User: The target is UPF0235 protein wcw_0540 from Waddlia chondrophila, and the starting design is a 91-residue minibinder.

Target sequence: MWISTKEGVVLPVKLIPNAGKDEISGWENGILKVRITAVPEKGKANAHLIKFLASQLKVSKSDITLIKGEKNRHKTLLIKGDADVVGERLSIYT

Starting binder: NEEEYEEAFIRYIYQLAPIIQMINFAEKRAEKADGKRAKRLKKMIEQLYSMIKKVDEAYDRAEEEIEEDEEEWEEEEEEEEEEEEEEEEED

Folding the sequences together gives this model.
């Protein structure tokens, strides 16, 4: 489940690296599962995740900030923007 | 171990969400309030942000303890190096 704020959306993510394709797999326990093809090297996987989500949520890469979880698969992202607009786009995967 | 990581993360998100929701509610009410009510709401919002900071710090400590055992993540990053070259060509 995403959390609306004045700045946008706080998004909890579970990252599954080294997957066969990039995809948003859905929600589990309030956490968005995201599969990416990039290897789990911390700099490459994080950058790839941000690029992929920016494309999917139709926001700029600079609108996505990694708040927590730089080195682990459980990450907290801030998606800057109109929380209602971003939330509507996230609701597609529920 | 991985179960502990996921449980800690879920707990963190579930603690964080209601605090942010209370901030959102208090901010909307503060926009329409005046006088002493607005000041009281703004002070409450400050306390809620302080609670978020404590929740963040508690999660940072839990993550750090679990991270000491999380060597697998970094080893996997290194293992993606492809393998030996078999071809030796002379002319």
């Amino acid at each position: 489940m995403w959390i609306s704020t004045k700045e946008g959306v706080v998004l909890p993510v579970k990252l599954i690296p080294n997957a066969g394709k990039d995809e948003i797999s859905g929600w589990e326990n309030g956490i968005l599962k995201v599969r990416i093809t990039a290897v789990p090297e911390k700099g490459k996987a994080n950058a790839h995740l941000i690029k992929f989500l920016a494309s999917q949520l139709k926001v700029s890469k600079s609108d996505i900030t990694l708040i927590k979880g730089e080195k682990n698969r459980h990450k907290t992202l801030l998606i800057k923007g109109d929380a209602d607009v971003v939330g509507e786009r996230l609701s597609i995967y529920t | 171990n991985e179960e502990e990581y996921e449980e800690a993360f879920i707990r963190y998100i579930y603690q964080l969400a209601p605090i942010i929701q209370m901030i959102n509610f208090a901010e909307k009410r503060a926009e329409k309030a005046d006088g002493k009510r607005a000041k009281r709401l703004k002070k409450m919002i400050e306390q809620l942000y302080s609670m978020i900071k404590k929740v963040d710090e508690a999660y940072d400590r839990a993550e750090e303890e679990i991270e000491e055992d999380e060597e697998e993540w970094e080893e996997e990053e290194e293992e993606e190096e492809e393998e030996e070259e078999e071809e030796e060509e002379e002319d």

Where does the binder sit?

Expert: Its two helices lie against the target's strands and neighbouring loops. The site combines a nonpolar patch (Ile3, Pro12, Ile31) with basic residues (Lys6, Lys14, Lys68, Arg73). All structures and binding outcomes here are computed predictions, not measurements. Each mutant is built on and compared with the incumbent, the best design so far.

User: Is predicted binding enhanced by L16K with E67I?

Expert: No, diminished. Neither binder position, 16 in the first helix or 67 in the second, contacts the target steadily before or after. Binder Trp73 and Glu76 even gain contacts with target Lys71 and Lys42, so the contacts don't explain the decline.

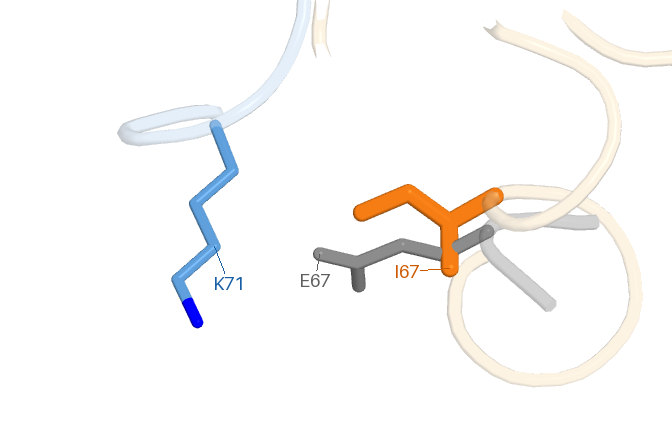
E67I near target Lys71, with the old side chain gray, the new one orange and target residues blue. Dashes in these pictures mark polar contacts in a single prediction; only those that persist from model to model count as bonds in the text.

User: Are E74Q, E76Y and E77R predicted to strengthen or weaken binding?

Expert: Neither; it stays about the same. These second-helix positions have no lasting target contact in either form, which may be why their acidic side chains are dispensable.

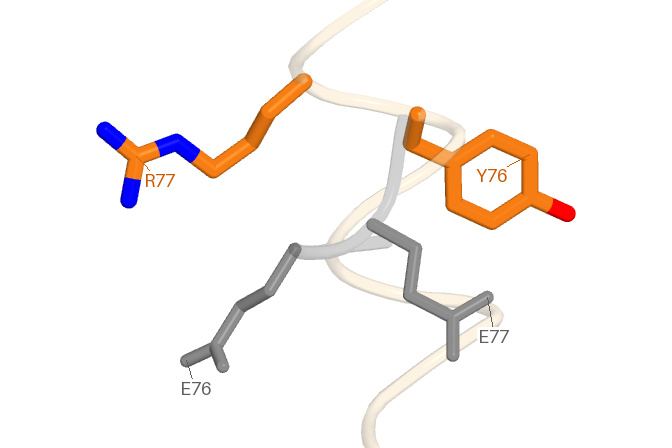
E76Y and E77R, with the old binder overlaid on the new pose.

User: Do L16F, E74R and E76A reduce predicted binding?

Expert: Yes, greatly, and no reliable complex emerges. None of the original residues holds a steady contact, so the cause is unclear. Binder Leu16 is replaced in both weakened mutants so far, though never alone.

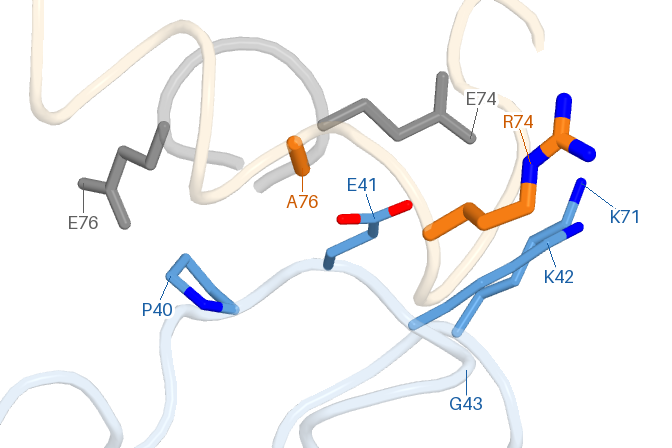
E74R and E76A overlaid on the earlier pose, near target Pro40, Glu41, Lys42 and Lys71.

User: Is predicted binding enhanced by I13M with A17R?

Expert: Yes, enhanced, and this mutant becomes the incumbent. In the first helix, Ile13 rests on target Pro12, whereas the longer, flexible Met13 reaches both Pro12 and Ile3. Ala17 touches only target Ile3; Arg17 keeps that contact, lies against Met1 and hydrogen-bonds to the backbone of Met1 and Trp2. Arginine suits such a spot, with a nonpolar stem for packing and a tip that donates hydrogen bonds. Either change or both could supply the gain.

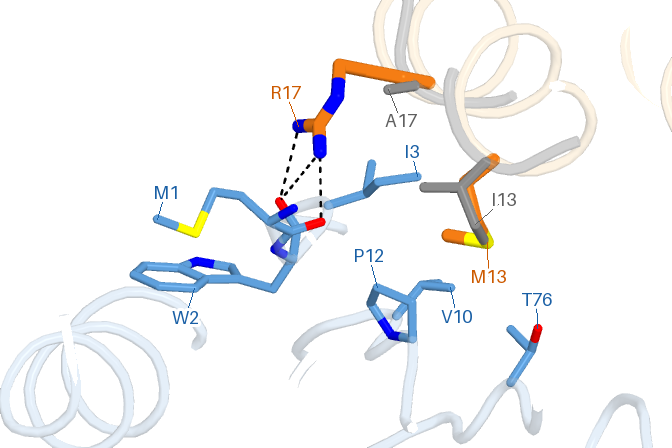
I13M and A17R beside target Met1, Trp2, Ile3 and Pro12.

User: Are I10E, E71M and E81Q predicted to strengthen or weaken binding?

Expert: Predicted to weaken it. Binder Ile10 nestles against target Asn29 and Ile31. Glu10 hydrogen-bonds to Asn29 but gives up that packing, and binder Tyr59 loses touch with target Lys68. Positions 71 and 81 make no steady contact, so trading nonpolar packing for a charged group is the likeliest cost.

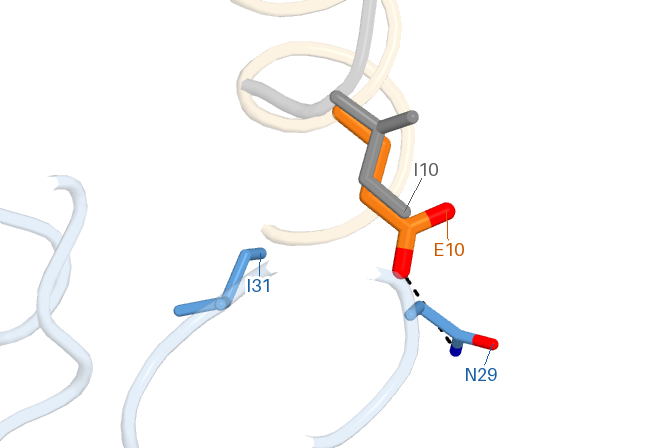
I10E beside target Asn29 and Ile31.

User: Do E6D, Y59K and E77L reduce predicted binding?

Expert: Yes, sharply. Binder Glu6 lies against target His74, while Asp6 hydrogen-bonds to it and forms a salt bridge with Lys14. Binder Lys59 touches target Lys68 as the tyrosine does, but brings like charges together, a plausible penalty. Position 77 stays out of contact. Binder Tyr5 and Phe9 also lose their packing against target Asn72 and Lys75, respectively.

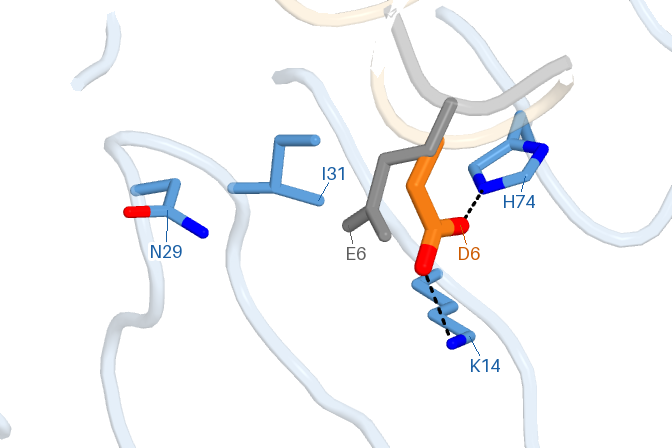
E6D among target Lys14, Asn29, Ile31 and His74.

User: Is predicted binding enhanced by F9D with I10V?

Expert: No, greatly diminished, with no dependable placement of the binder. Its Phe9 ring sits among target Pro12, Ile31, His74 and Lys75, and a small, charged aspartate probably cannot fill that space. Valine also shortens the neighbouring side chain that meets target Asn29 and Ile31, so both changes may contribute.

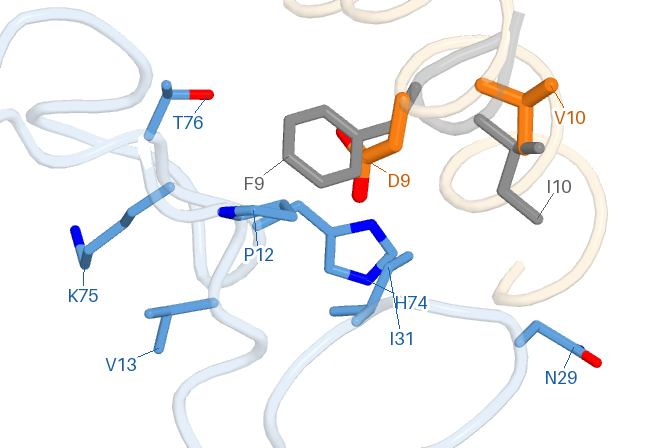
F9D and I10V beside target Pro12, Asn29, Ile31, His74 and Lys75.

User: Are E65F, W73Y and E81L predicted to strengthen or weaken binding?

Expert: Neither; it stays about level. Binder Trp73 leans on target Pro17, Lys71, Asn72 and Arg73, whereas Tyr73 only grazes Pro40. Positions 65 and 81 remain out of contact, and binder Glu27 loses its salt bridge and packing with target Lys6. These peripheral contacts apparently matter little.

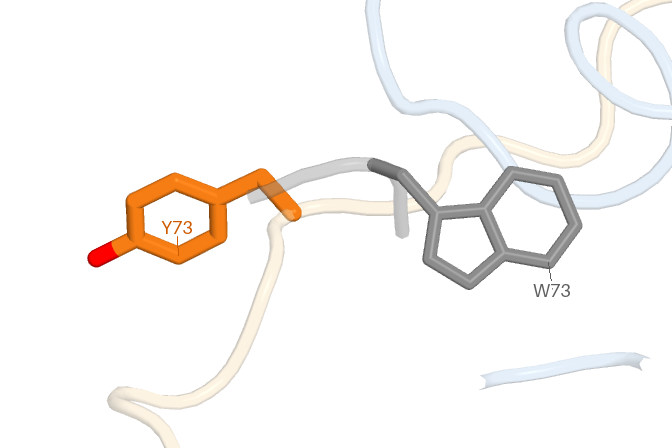
W73Y, with the old binder overlaid on the new pose.

User: Do E2L, Y12E and D56E reduce predicted binding?

Expert: Yes, severely, leaving no trustworthy pose. In the incumbent, binder Glu2 pairs with target Lys14 and touches Arg73, while binder Tyr12 and Asp56 both lie against target Lys68. Losing an acid at one lysine and an aromatic ring at another could each hurt, as could lengthening Asp56.

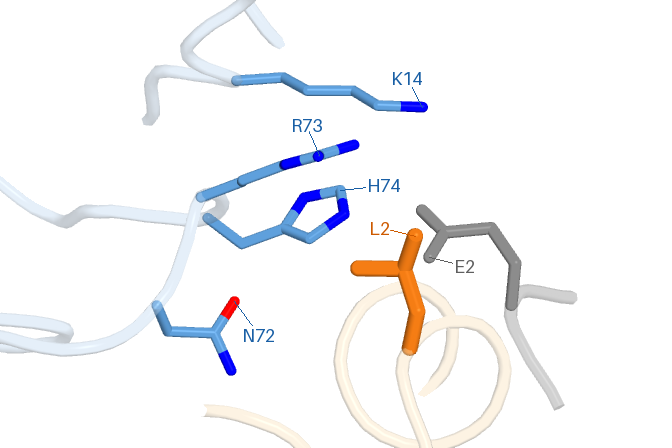
E2L near target Lys14, Asn72, Arg73 and His74.

User: Is predicted binding enhanced by E27R with E75Y?

Expert: No, essentially unaltered. Binder Arg27 still touches target Lys6, but like charges replace the salt bridge. Position 75 has no steady contact, and binder Glu70 gains a salt bridge to target Arg73. Either that compensates or the Lys6 pairing is worth little.

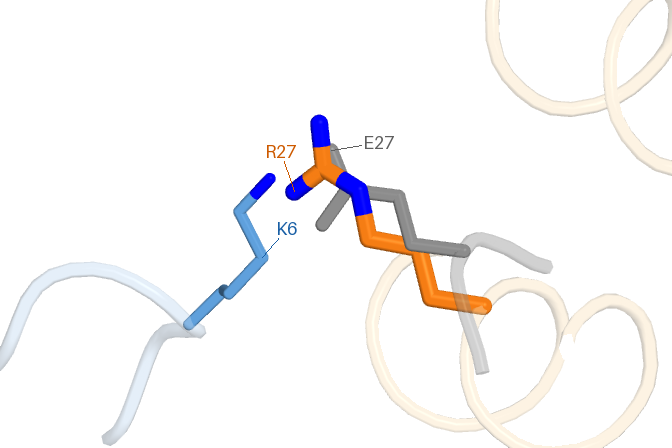
E27R beside target Lys6.

User: Are E6V and N24Q predicted to strengthen or weaken binding?

Expert: Predicted to weaken it greatly, and the complex becomes uncertain. Valine removes the acid of binder Glu6, which rests on target His74 near Lys14. Binder Asn24 hydrogen-bonds to the backbone of target Ser4, and glutamine's extra carbon may misplace the amide. The two effects can't be separated.

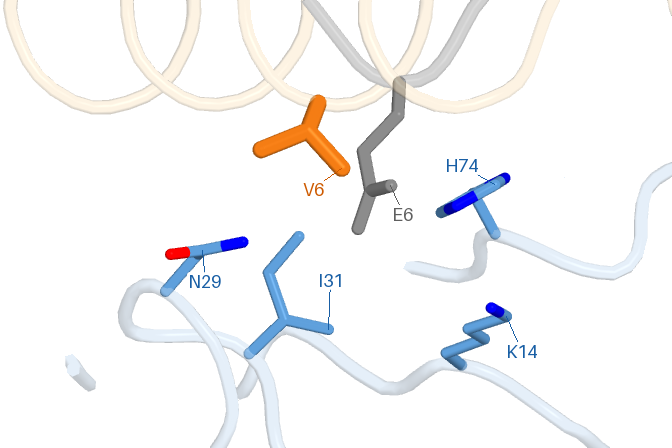
E6V among target Lys14, Asn29, Ile31 and His74.

User: Do Y5F, E27Y and E82L reduce predicted binding?

Expert: Yes, heavily, with no convincing docked arrangement. Binder Tyr5 lies against target Asn72 and His74 and hydrogen-bonds to Asn72; phenylalanine lacks the hydroxyl that probably makes that bond. Binder Glu82 has no steady contact. Position 27 tolerates losing its salt bridge to target Lys6, so suspicion falls on Y5F, though a bulky Tyr27 could also interfere.

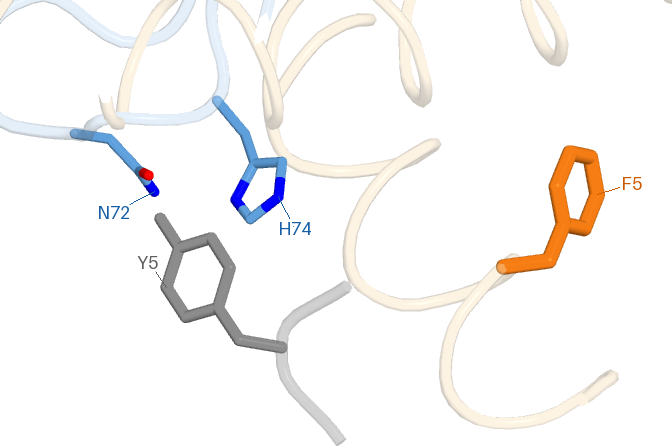
Y5F overlaid on the earlier pose, beside target Asn72 and His74.

User: Is predicted binding enhanced by E2M with Y12S?

Expert: No, greatly diminished. Binder Met2 gives up the contacts with target Lys14 and Arg73 and merely brushes His74. Binder Ser12 hydrogen-bonds to target Lys68 but offers no ring for it to lie against. The binder shifts: its Glu6 and Ile10 gain contacts, but Tyr5 loses its packing on target Asn72, and Arg17 loses its backbone hydrogen bonds. The new contacts apparently cannot replace the old.

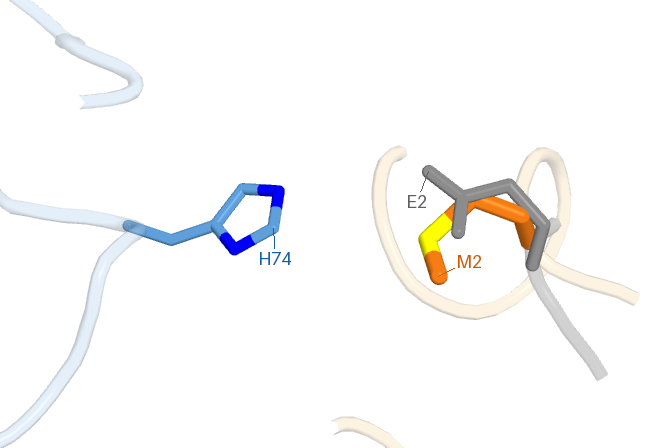
E2M near target His74, with the old binder overlaid on the new pose.

User: Are L16M, E27L and E81D predicted to strengthen or weaken binding?

Expert: Predicted to weaken it. Binder Met16, like the leucine, only skims target Ile3. Binder Leu27 touches target Lys6 without a salt bridge, and position 81 stays out of contact. The pose shifts for no clear reason; Leu16 might help support the binder's own helices.

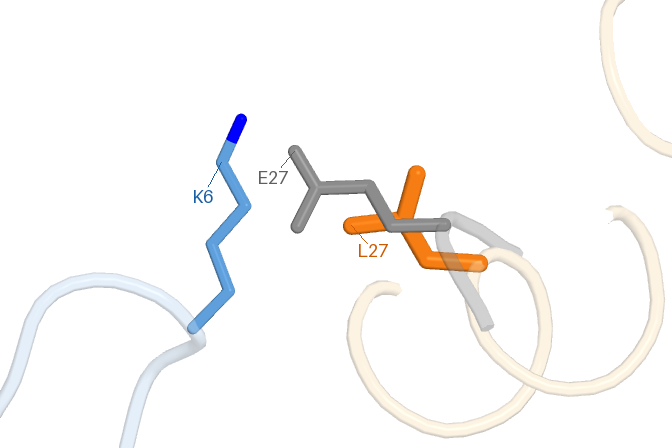
E27L beside target Lys6.

User: Do E27D, D69N and E80S reduce predicted binding?

Expert: No, they increase it, making this mutant the incumbent. The shorter binder Asp27 loses the salt bridge and hardly reaches target Lys6, while positions 69 and 80 have no steady contact before or after. The contacts don't explain the gain. Removing two negative charges might ease repulsion within the very acidic second helix.

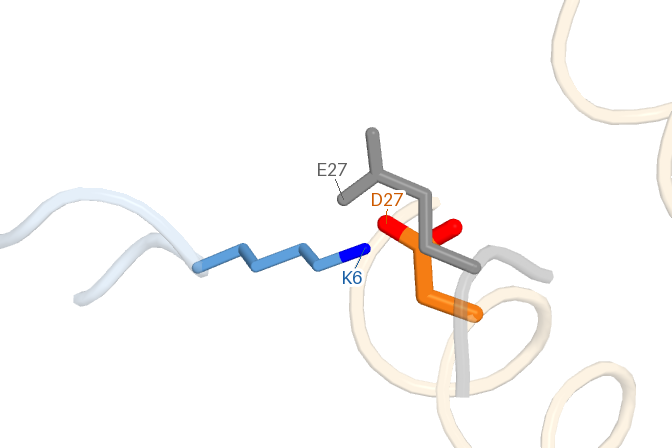
E27D near target Lys6.

User: Is predicted binding enhanced by E6D with E85Q?

Expert: No, essentially unaltered. In this incumbent, binder Glu6 pairs with target Lys14 and touches His74; Asp6 keeps the salt bridge and hydrogen-bonds to His74. Position 85 stays out of contact. Binder Glu2 gains a bridge to Lys14, while Phe9 loses its contact with target Lys75. Either acid seems acceptable, pointing to Y59K or E77L in the earlier E6D mutant's decline, although the backgrounds differ.

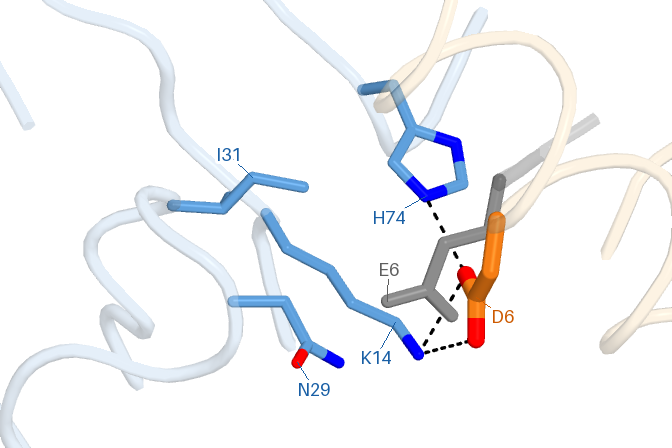
E6D among target Lys14, Asn29, Ile31 and His74.

User: Are E2K and D56S predicted to strengthen or weaken binding?

Expert: Predicted to weaken it greatly, with no well-defined complex. Binder Glu2 now only grazes target Arg73 and His74, but lysine brings positive charge to that basic area. D56S also removes an acid lying against target Lys68. Both plausibly spoil the charge match.

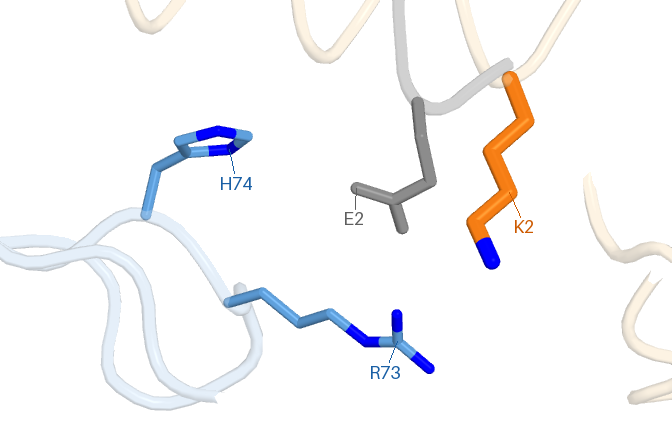
E2K overlaid on the earlier pose, near target Arg73 and His74.

User: Do I10K and R17M reduce predicted binding?

Expert: Yes, sharply. Binder Ile10 rests on target Asn29, whereas Lys10 scarcely meets Asn29 or Ile31. Binder Met17 still touches target Ile3 but cannot reproduce arginine's hydrogen bonds to the Met1 and Trp2 backbone. Binder Glu6 loses its salt bridge to target Lys14, while Glu2 and Asp27 gain bridges to Lys14 and Lys6. These apparently don't offset the lost packing and hydrogen bonds.

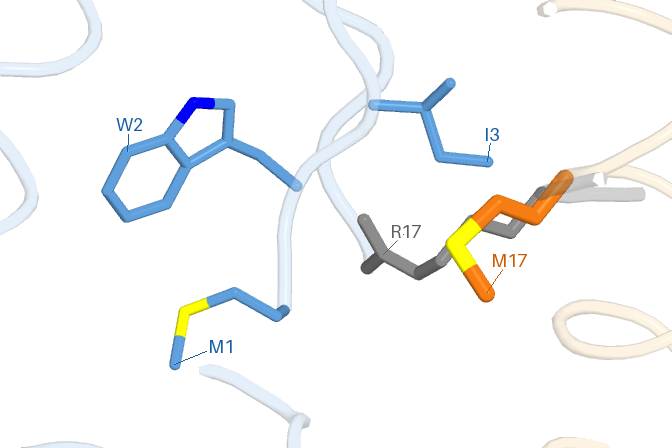
R17M beside target Met1, Trp2 and Ile3.

User: Which design is best overall?

Expert: The incumbent carrying I13M, A17R, E27D, D69N and E80S. Its modelled interface is confident, and it is predicted to bind far better than the start.

Final binder: NEEEYEEAFIRYMYQLRPIIQMINFADKRAEKADGKRAKRLKKMIEQLYSMIKKVDEAYDRAEEEIEENEEEWEEEEEESEEEEEEEEEED

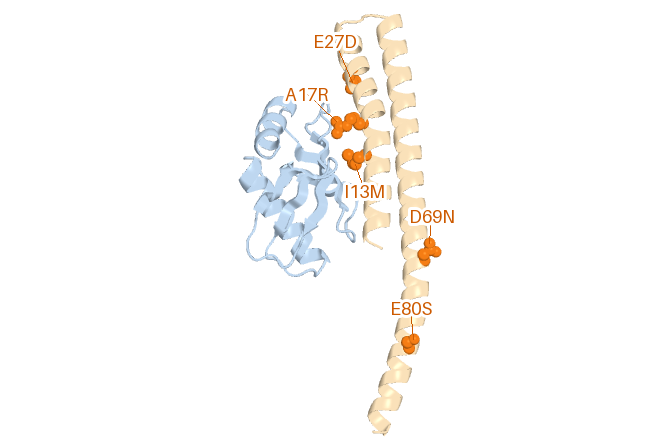
The whole final complex, target pale blue and binder pale orange, with side chains that differ from the start as orange spheres.

User: What does this target want from a binder?

Expert: The predictions favor a nonpolar stripe along the binder's first helix: aromatic Phe9 among target Pro12, Ile31, His74 and Lys75, Ile10 against Asn29, Met13 across Ile3 and Pro12, and Ile20 on Ile3. Alongside it, they favor hydrogen bonds to the target's backbone, from Arg17 to Met1 and Trp2 and from Asn24 to Ser4.

Around that stripe, they favor acids at binder positions 2 and 6, near target Arg73 and Lys14. Target Lys68 is met by the ring of binder Tyr12 and the acids Asp56 and Asp60, while binder Glu63 hydrogen-bonds to target Asn72. Binder Trp73 and a salt bridge to target Lys6 look optional.

They disfavor charges at binder positions 9 and 10, lysine at 2 or 59, and replacing Tyr5, Tyr12, Leu16 or Arg17. Because every mutant combines changes, these preferences for individual positions remain inferences.